# Designing an antibody against an SMI1/KNR4 family protein

The target is a bacterial SMI1/KNR4 family protein.

Target sequence: MIPTYWRNFITVNDIIGCDFEVSEEDDLSQLGADMRIMSIEQCISEATECYPGIVALKEGYVPVAMCLAGSGDYYYIKTTEGENGSLYRVYHDAVDGNHIASSGIEKVLNRYVSLL

Starting antibody Fv (H: heavy, L: light, each numbered sequentially; unprefixed residues are the target's): VH: EVKLEESGGGLVQPGGSMKLSCAASGFELGYYKMDWVRQSPEKGLEWVAEIQPKGHGSATNYAESVKGRFTISRDDSRSVVYLQMNNLKPEDTGIYYCTGDRLKYWGQGTTLTVSS VL: DIVLTQSPASLAVSLGQRATISCRASESFPKREGSSLNWFQQKAGQPPKFLIYAASKLRSGVPARFSGSGSGTDFSLIIHPVEEDDTAVYFCQQSLSLSYTFGGGTKLEIK

Predicted structure:
């Protein structure tokens, strides 16, 4: 469920529970992002016991960071993109039942390693 | 199809108690944040209480106007959300809506009238 | 608490014309937090229906004649062209704070 390359990324860099900011200028959606890297247990809980994670998982997106802003729109990676993949924001309000509109998934960083 | 059905409203004297129920079907209740929102002509729409999904520990939060008097709870195995309302006041009069998944789904409402 | 002030309280718009509904917040929404302003529609005898999230993004199934815009303290809902089915009260709602609040509502009538 949570890819080995992500597990390695967060372990090697010792970033579990660490906060990151992406400036408005660097965020591809231009909103800016404030996040905290989740533990593997938190990622699994968000993906399997909460929306939008449950729906996003069906589309190959797994949650990896919680939102520190009031919106509550968590951050995800797309597992088919591998270790060179992007970081995404998933708008929880775009979820309706078992569907998430593609417009409700926005790229924040072309490569998630750019968090460092 | 997601359905939310409220019940338990009625007429009650000031200082009295009432328990509202919200029966949920068409989705796994434990995965959703649930809210109660009430509506009156005098105050319009007013958020009352929330309960987080099971994956977030079912944590609760309340509007200041009801804190200490109202208790939201959930029985995910029975797919029901409750609102226990104590020490009711005339200003608690209104239509009470059960809402799901951060206000995406709404029941038809149940009417509470607090009158002496 | 964040106060949302809507204007006008009511408006009557001819079929096919533009309706503009304003929502002003008592606190500025940071750009990072701009996704926390939502719009709801309530028809007589029905519960509210979630139309727009993140100030400008339409929920699935909402017609394209609805649009939202704004940032900071000033937000708008625009309906163009207005249809008979749009007779309703419209509410803005914020989730910037944990204590959600709603605007007082704007009644739209079609003439």
């Amino acid at each position: 469920m949570i890819p080995t390359y992500w597990r390695n990324f967060i372990t090697v860099n010792d970033i579990i529970g660490c906060d990151f900011e992406v400036s408005e200028e660097d965020d591809l959606s231009q909103l800016g992002a404030d996040m905290r890297i989740m533990s593997i247990e938190q990622c699994i809980s968000e993906a399997t016991e909460c929306y939008p994670g449950i729906v996003a998982l069906k589309e190959g997106y797994v949650p990896v960071a919680m939102c520190l802003a009031g919106s509550g729109d968590y951050y995800y990676i797309k597992t088919t993109e591998g270790e060179n993949g992007s970081l995404y924001r998933v708008y929880h309000d775009a979820v309706d039942g078992n569907h998430i509109a593609s417009s409700g998934i926005e790229k924040v960083l072309n490569r998630y390693v750019s968090l460092l | 199809e997601v359905k939310l059905e409220e019940s338990g409203g009625g007429l009650v004297q000031p200082g009295g108690s009432m328990k509202l129920s919200c029966a949920a079907s068409g989705f796994e209740l434990g995965y959703y944040k649930m809210d109660w929102v009430r509506q009156s002509p005098e105050k319009g729409l007013e958020w009352v209480a929330e309960i987080q999904p099971k994956g977030h520990g079912s944590a609760t939060n309340y509007a200041e106007s009801v804190k200490g008097r109202f208790t939201i709870s959930r029985d995910d195995s029975r797919s029901v959300v409750y609102l226990q309302m104590n020490n009711l006041k005339p200003e608690d009069t209104g239509i009470y809506y059960c809402t799901g998944d951060r206000l995406k789904y709404w029941g038809q409402g149940t009417t509470l009238t607090v009158s002496s | 608490d964040i106060v949302l002030t809507q204007s006008p309280a009511s408006l009557a718009v001819s079929l096919g014309q533009r309706a503009t509904i304003s929502c002003r917040a008592s606190e500025s929404f940071p750009k990072r937090e701009g996704s926390s302003l939502n719009w709801f529609q309530q028809k007589a005898g029905q519960p509210p229906k979630f139309l727009i999230y993140a100030a400008s993004k339409l929920r699935s199934g909402v017609p394209a004649r609805f649009s939202g815009s704004g940032s900071g303290t000033d937000f708008s809902l625009i309906i163009h062209p207005v249809e008979e089915d749009d007779t309703a009260v419209y509410f803005c709602q914020q989730s910037l704070s944990l204590s959600y609040t709603f605007g007082g509502g704007t009644k739209l009538e079609i003439k």

All structures and binding effects here are computed, not measured.

## Mutant 1

Problem: How does H:Y105F/L:R59H, in CDR-H3 and CDR-L2, compare with the starting template?

Solution: Predicted affinity is essentially unchanged, so the template stays. Phenylalanine lacks the hydroxyl that hydrogen-bonded to the G97 backbone. Histidine loses arginine's D96 salt bridge and D93 backbone bond, while L:S60 settles against D96. These polar links appear dispensable here.

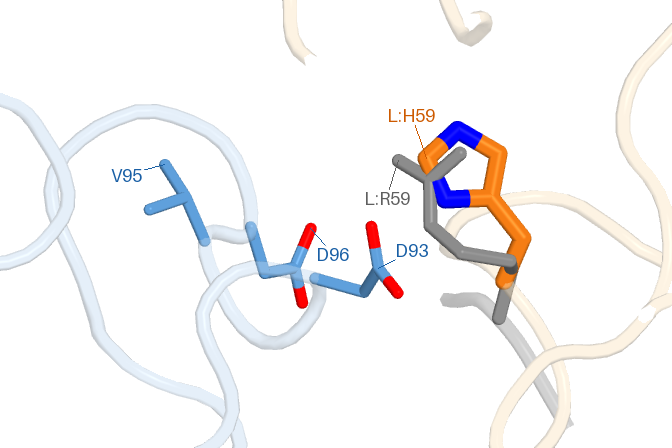
L:R59H near D93, V95 and D96, with the old side chain gray, the new one orange and target residues blue. These views use one predicted model apiece and draw its polar contacts as dashes; a bond that most other predictions lack is treated as absent in the text.

## Mutant 2

Problem: What does H:Y31N/L:K31G/L:S95Q do across CDR-H1, CDR-L1 and CDR-L3?

Solution: Computed binding holds level, and the template stays. H:N31 preserves tyrosine's packing against E49, Y51 and I54 and adds a backbone bond to Y51, so a ring seems optional. L:G31 gives up most of lysine's contact with E24 and L31, and L:Q95 only grazes the target.

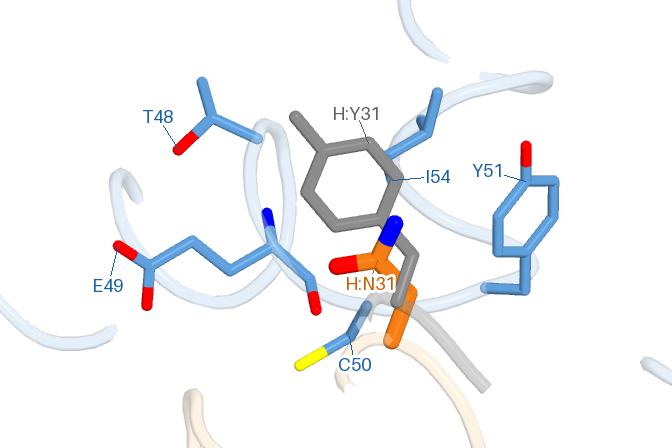
H:Y31N beside E49, Y51 and I54.

## Mutant 3

Problem: How does H:Y32F/H:R102P/L:L98Y fare in CDR-H1, CDR-H3 and CDR-L3?

Solution: It is predicted to bind more weakly and is dropped. In the template, H:Y32 rests on Y51, H:R102 rests on H92, and L:L98 has no lasting contact. The mutant yields no reliable pose, so contacts cannot assign blame.

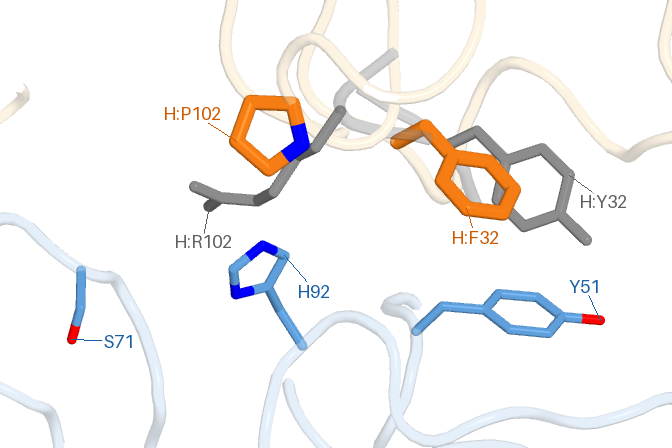
H:R102P and H:Y32F with Y51, S71 and H92.

## Mutant 4

Problem: What follows from H:Y32F/L:R32K, in CDR-H1 and CDR-L1?

Solution: Predicted affinity is higher, and this becomes the template. H:F32 still packs against Y51 without the hydroxyl. L:K32 loses arginine's hydrogen bonds to the V22 and A33 backbones but keeps the D34 salt bridge and L31 backbone bond, and adds a salt bridge to E21. Lysine may suit these acidic strand residues, though neither swap is isolated.

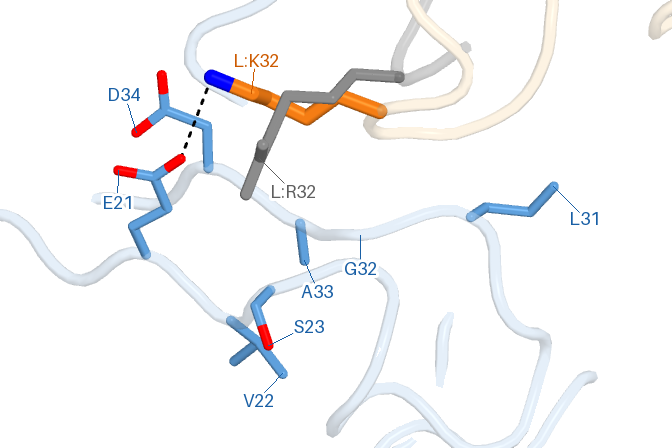
L:R32K among E21, V22, L31, A33 and D34.

## Mutant 5

Problem: What happens with H:R102S/L:R59N, in CDR-H3 and CDR-L2?

Solution: Computed binding goes down, so neither swap is kept. The short serine hardly reaches H92, and asparagine loses the D93 backbone bond. Nearby H:K104 also loses its hydrogen bond to the H92 backbone. Since mutant 1 tolerated losing L:R59, the CDR-H3 changes are the likelier cause.

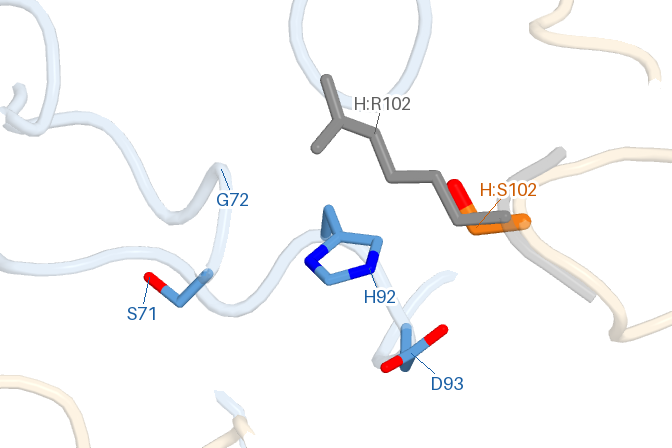
H:R102S near S71, H92 and D93.

## Mutant 6

Problem: How does the calculation treat L:G34R/L:S60P, in CDR-L1 and CDR-L2?

Solution: The pair is disfavored and set aside. Arginine packs against L31, which glycine only brushed, and H:R102 gains a bond to the S71 backbone. However, proline abandons D96, and packing is lost between L:K31 and L31, L:E33 and A69, and L:Y53 and A94. The losses plausibly outweigh the gains.

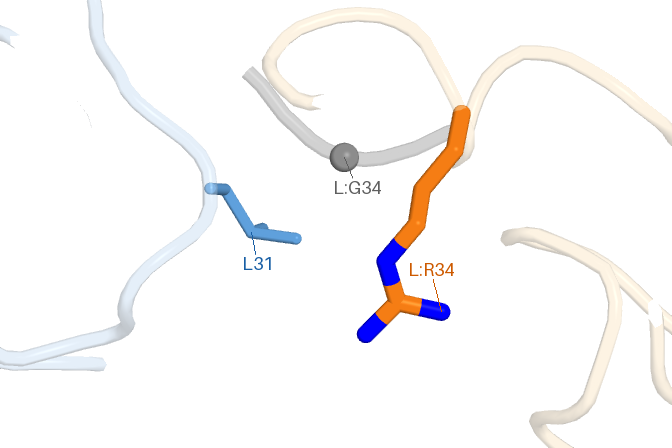
L:G34R beside L31, with the old binder overlaid on the new pose.

## Mutant 7

Problem: What is the effect of H:G55D/H:D101S/L:K32Y, in CDR-H2, CDR-H3 and CDR-L1?

Solution: Predicted affinity is far lower, and the template stands. No trustworthy pose emerges. Tyrosine cannot reproduce lysine's salt bridges to E21 and D34, and aspartate puts negative charge where H:G55 bonded to S45, near E46 and E49. Either could hurt, whereas H:D101 had only skimmed Y51.

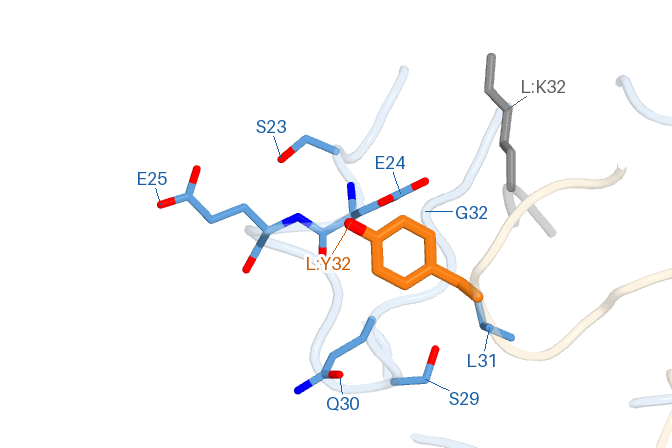
L:K32Y near E24, L31 and G32, with the mutant overlaid on the template's pose.

## Mutant 8

Problem: Where does H:G55F/L:R59G, in CDR-H2 and CDR-L2, leave the design?

Solution: It is predicted to impair binding and is discarded. Phenylalanine trades the S45 backbone bond for packing on E49, while H:P53 leaves C50 and H:Y31 loses a backbone bond to Y51. The large ring may crowd this helix. L:G59 loses D93, although H:K104 gains a bond to the V95 backbone.

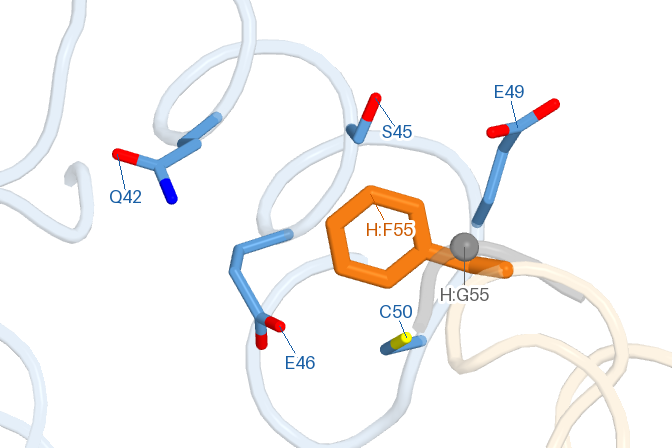
H:G55F beside S45, E46, E49 and C50.

## Mutant 9

Problem: What comes of H:G30T/L:S95D, in CDR-H1 and CDR-L3?

Solution: Computed binding goes down, leaving the template in place. H:T30, like glycine, only grazes E49. L:D95 and H:R102 both gain bonds to the S71 backbone, but H:K104 loses its H92 bond, and both it and L:F50 stop packing on D93. Contact with S71 seems a poor exchange for that helix.

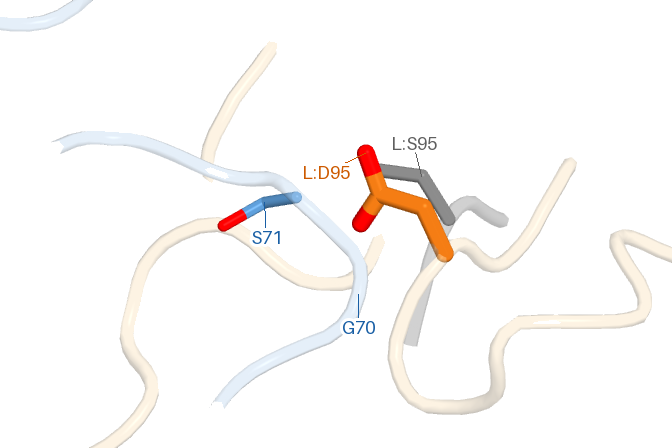
L:S95D beside G70 and S71.

## Mutant 10

Problem: What does H:R102P do alone in CDR-H3?

Solution: The mutant is predicted to bind much more weakly and is not kept. Proline still packs against H92, but H:K104 loses its H92 bond and D93 packing. In this template, proline's constrained backbone may pull its neighbor out of position.

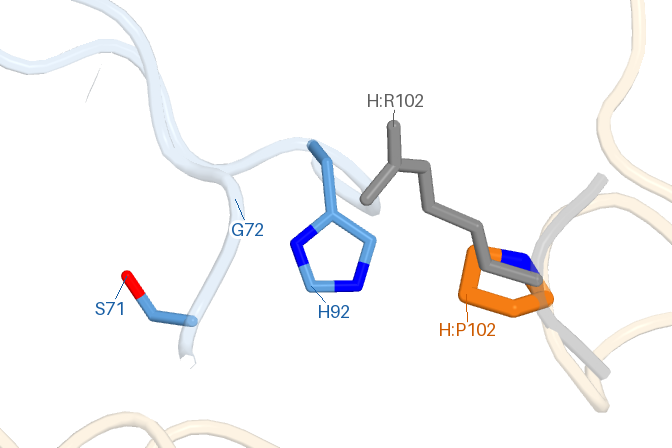
H:R102P near S71, G72 and H92.

## Mutant 11

Problem: How does H:G55D/L:S36T/L:S60T fare in CDR-H2, CDR-L1 and CDR-L2?

Solution: The calculation strongly disfavors it, and the template remains. The replaced residues bonded to S45, brushed S71 and packed on D96, respectively; the mutant has no dependable pose. H:G55D recurs from mutant 7, suggesting repulsion by E46 and E49, though it is never tested alone.

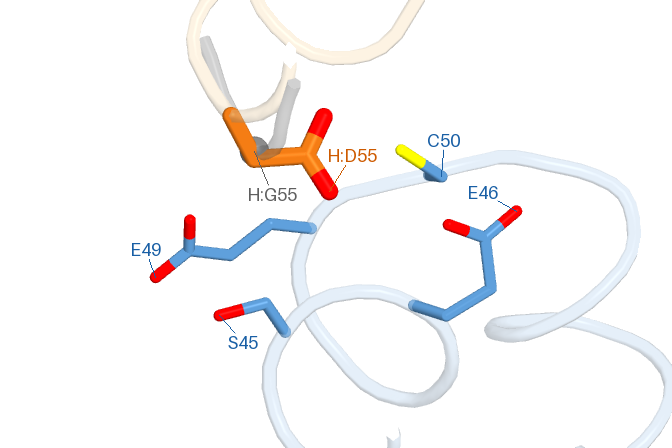
H:G55D near S45, E46, E49 and C50.

## Mutant 12

Problem: What does L:G34I do alone in CDR-L1?

Solution: The swap is predicted to improve binding and joins the template. Isoleucine supplies hydrophobic packing against L31. Elsewhere, H:D101 bonds to H92, and H:R102 gains an S71 backbone bond and a D73 salt bridge, while H:Y31 loses its Y51 backbone bond. Arginine also reached L31 in mutant 6, so either side-chain character or the accompanying L:S60P may explain the difference.

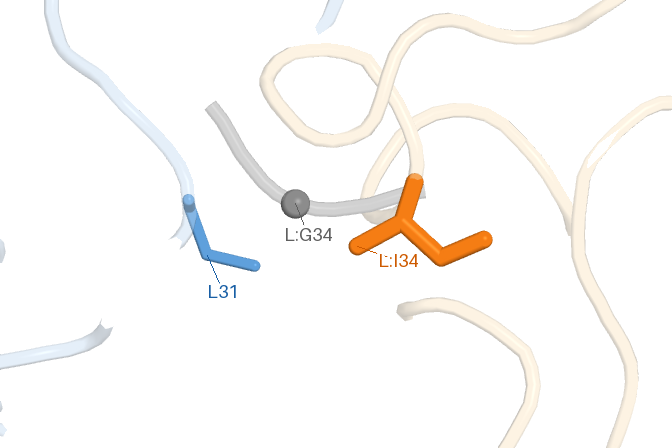
L:G34I beside L31, with the old binder overlaid on the new pose.

## Mutant 13

Problem: What results from H:G55Y/H:Y105I/L:Y53I, in CDR-H2, CDR-H3 and the light framework?

Solution: Predicted affinity is much lower, and the swaps are dropped. Without a credible pose, the cause is uncertain. Isoleucine removes the L:Y53 ring that lay against Y91, D93 and A94, and H:Y55 again brings bulk near S45. H:Y105 had only marginal contact with G97.

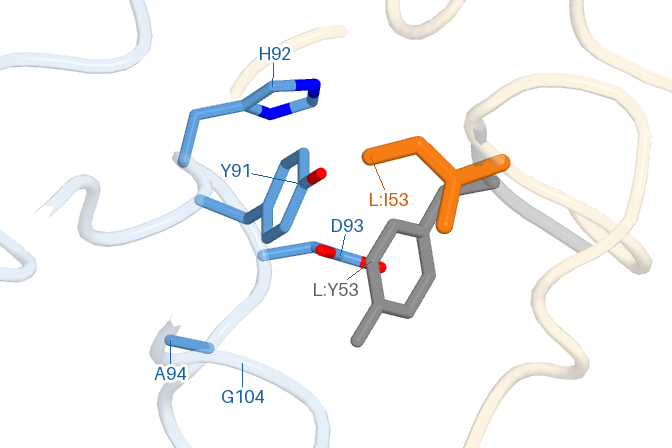
L:Y53I near Y91, D93 and A94.

## Mutant 14

Problem: What is the effect of H:G55P/H:R102P/L:L98Y, in CDR-H2, CDR-H3 and CDR-L3?

Solution: Computed binding goes up, and all three swaps are kept. H:P55 replaces the S45 backbone bond with packing on S45, E49 and C50. H:P102 retains H92 packing but loses arginine's links to S71, D73 and D93, and H:D101 loses its H92 bond. L:Y98 makes no lasting contact.

Unlike in mutant 10, H:K104 keeps its hold on H92 and D93. Mutant 3 shared two of these swaps, which points to H:G55P or the updated template as the difference.

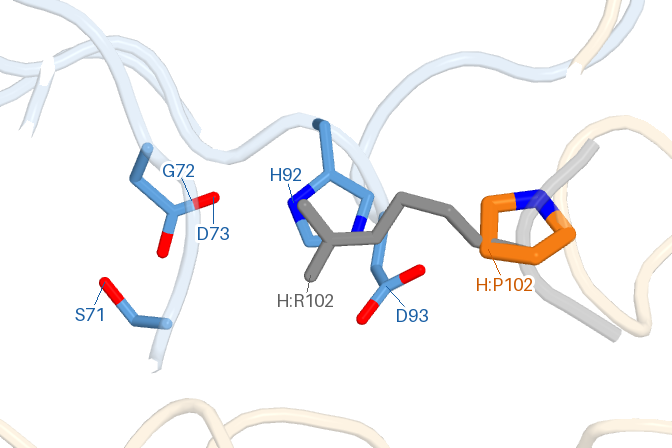
H:R102P near S71, D73, H92 and D93.

## What the target wants

Mutant 14 is the best design, with a confidently modelled interface and far higher predicted affinity than the start. It carries H:Y32F/H:G55P/H:R102P/L:R32K/L:G34I/L:L98Y.

Final sequence: VH: EVKLEESGGGLVQPGGSMKLSCAASGFELGYFKMDWVRQSPEKGLEWVAEIQPKPHGSATNYAESVKGRFTISRDDSRSVVYLQMNNLKPEDTGIYYCTGDPLKYWGQGTTLTVSS VL: DIVLTQSPASLAVSLGQRATISCRASESFPKKEISSLNWFQQKAGQPPKFLIYAASKLRSGVPARFSGSGSGTDFSLIIHPVEEDDTAVYFCQQSLSYSYTFGGGTKLEIK

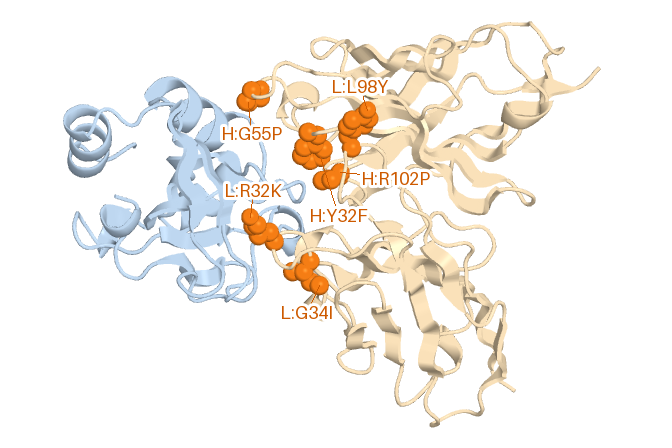
The final complex, with the target pale blue, the binder pale orange and side chains that differ from the start as orange spheres.

Around H92 and D93, the predictions favor H:K104 bonding to the backbone, with aromatic L:F50 and L:Y53 packed alongside. Every modelled loss of that lysine bond accompanies lower predicted affinity, so H:P102 appears acceptable only where the bond survives.

On the opposite CDR-L1 flank, they favor positive L:K32 facing D34 and hydrophobic L:I34 against L31, the only swap with an isolated gain. From S45 to Y51, they favor compact H:P55 and aromatic H:F32, while H:Y31, H:Y105 and L:R59 seem more forgiving.

On evidence from combined swaps, the predictions argue against acidic or aromatic residues at H:55, removing the charge at L:32, and replacing the ring at L:53.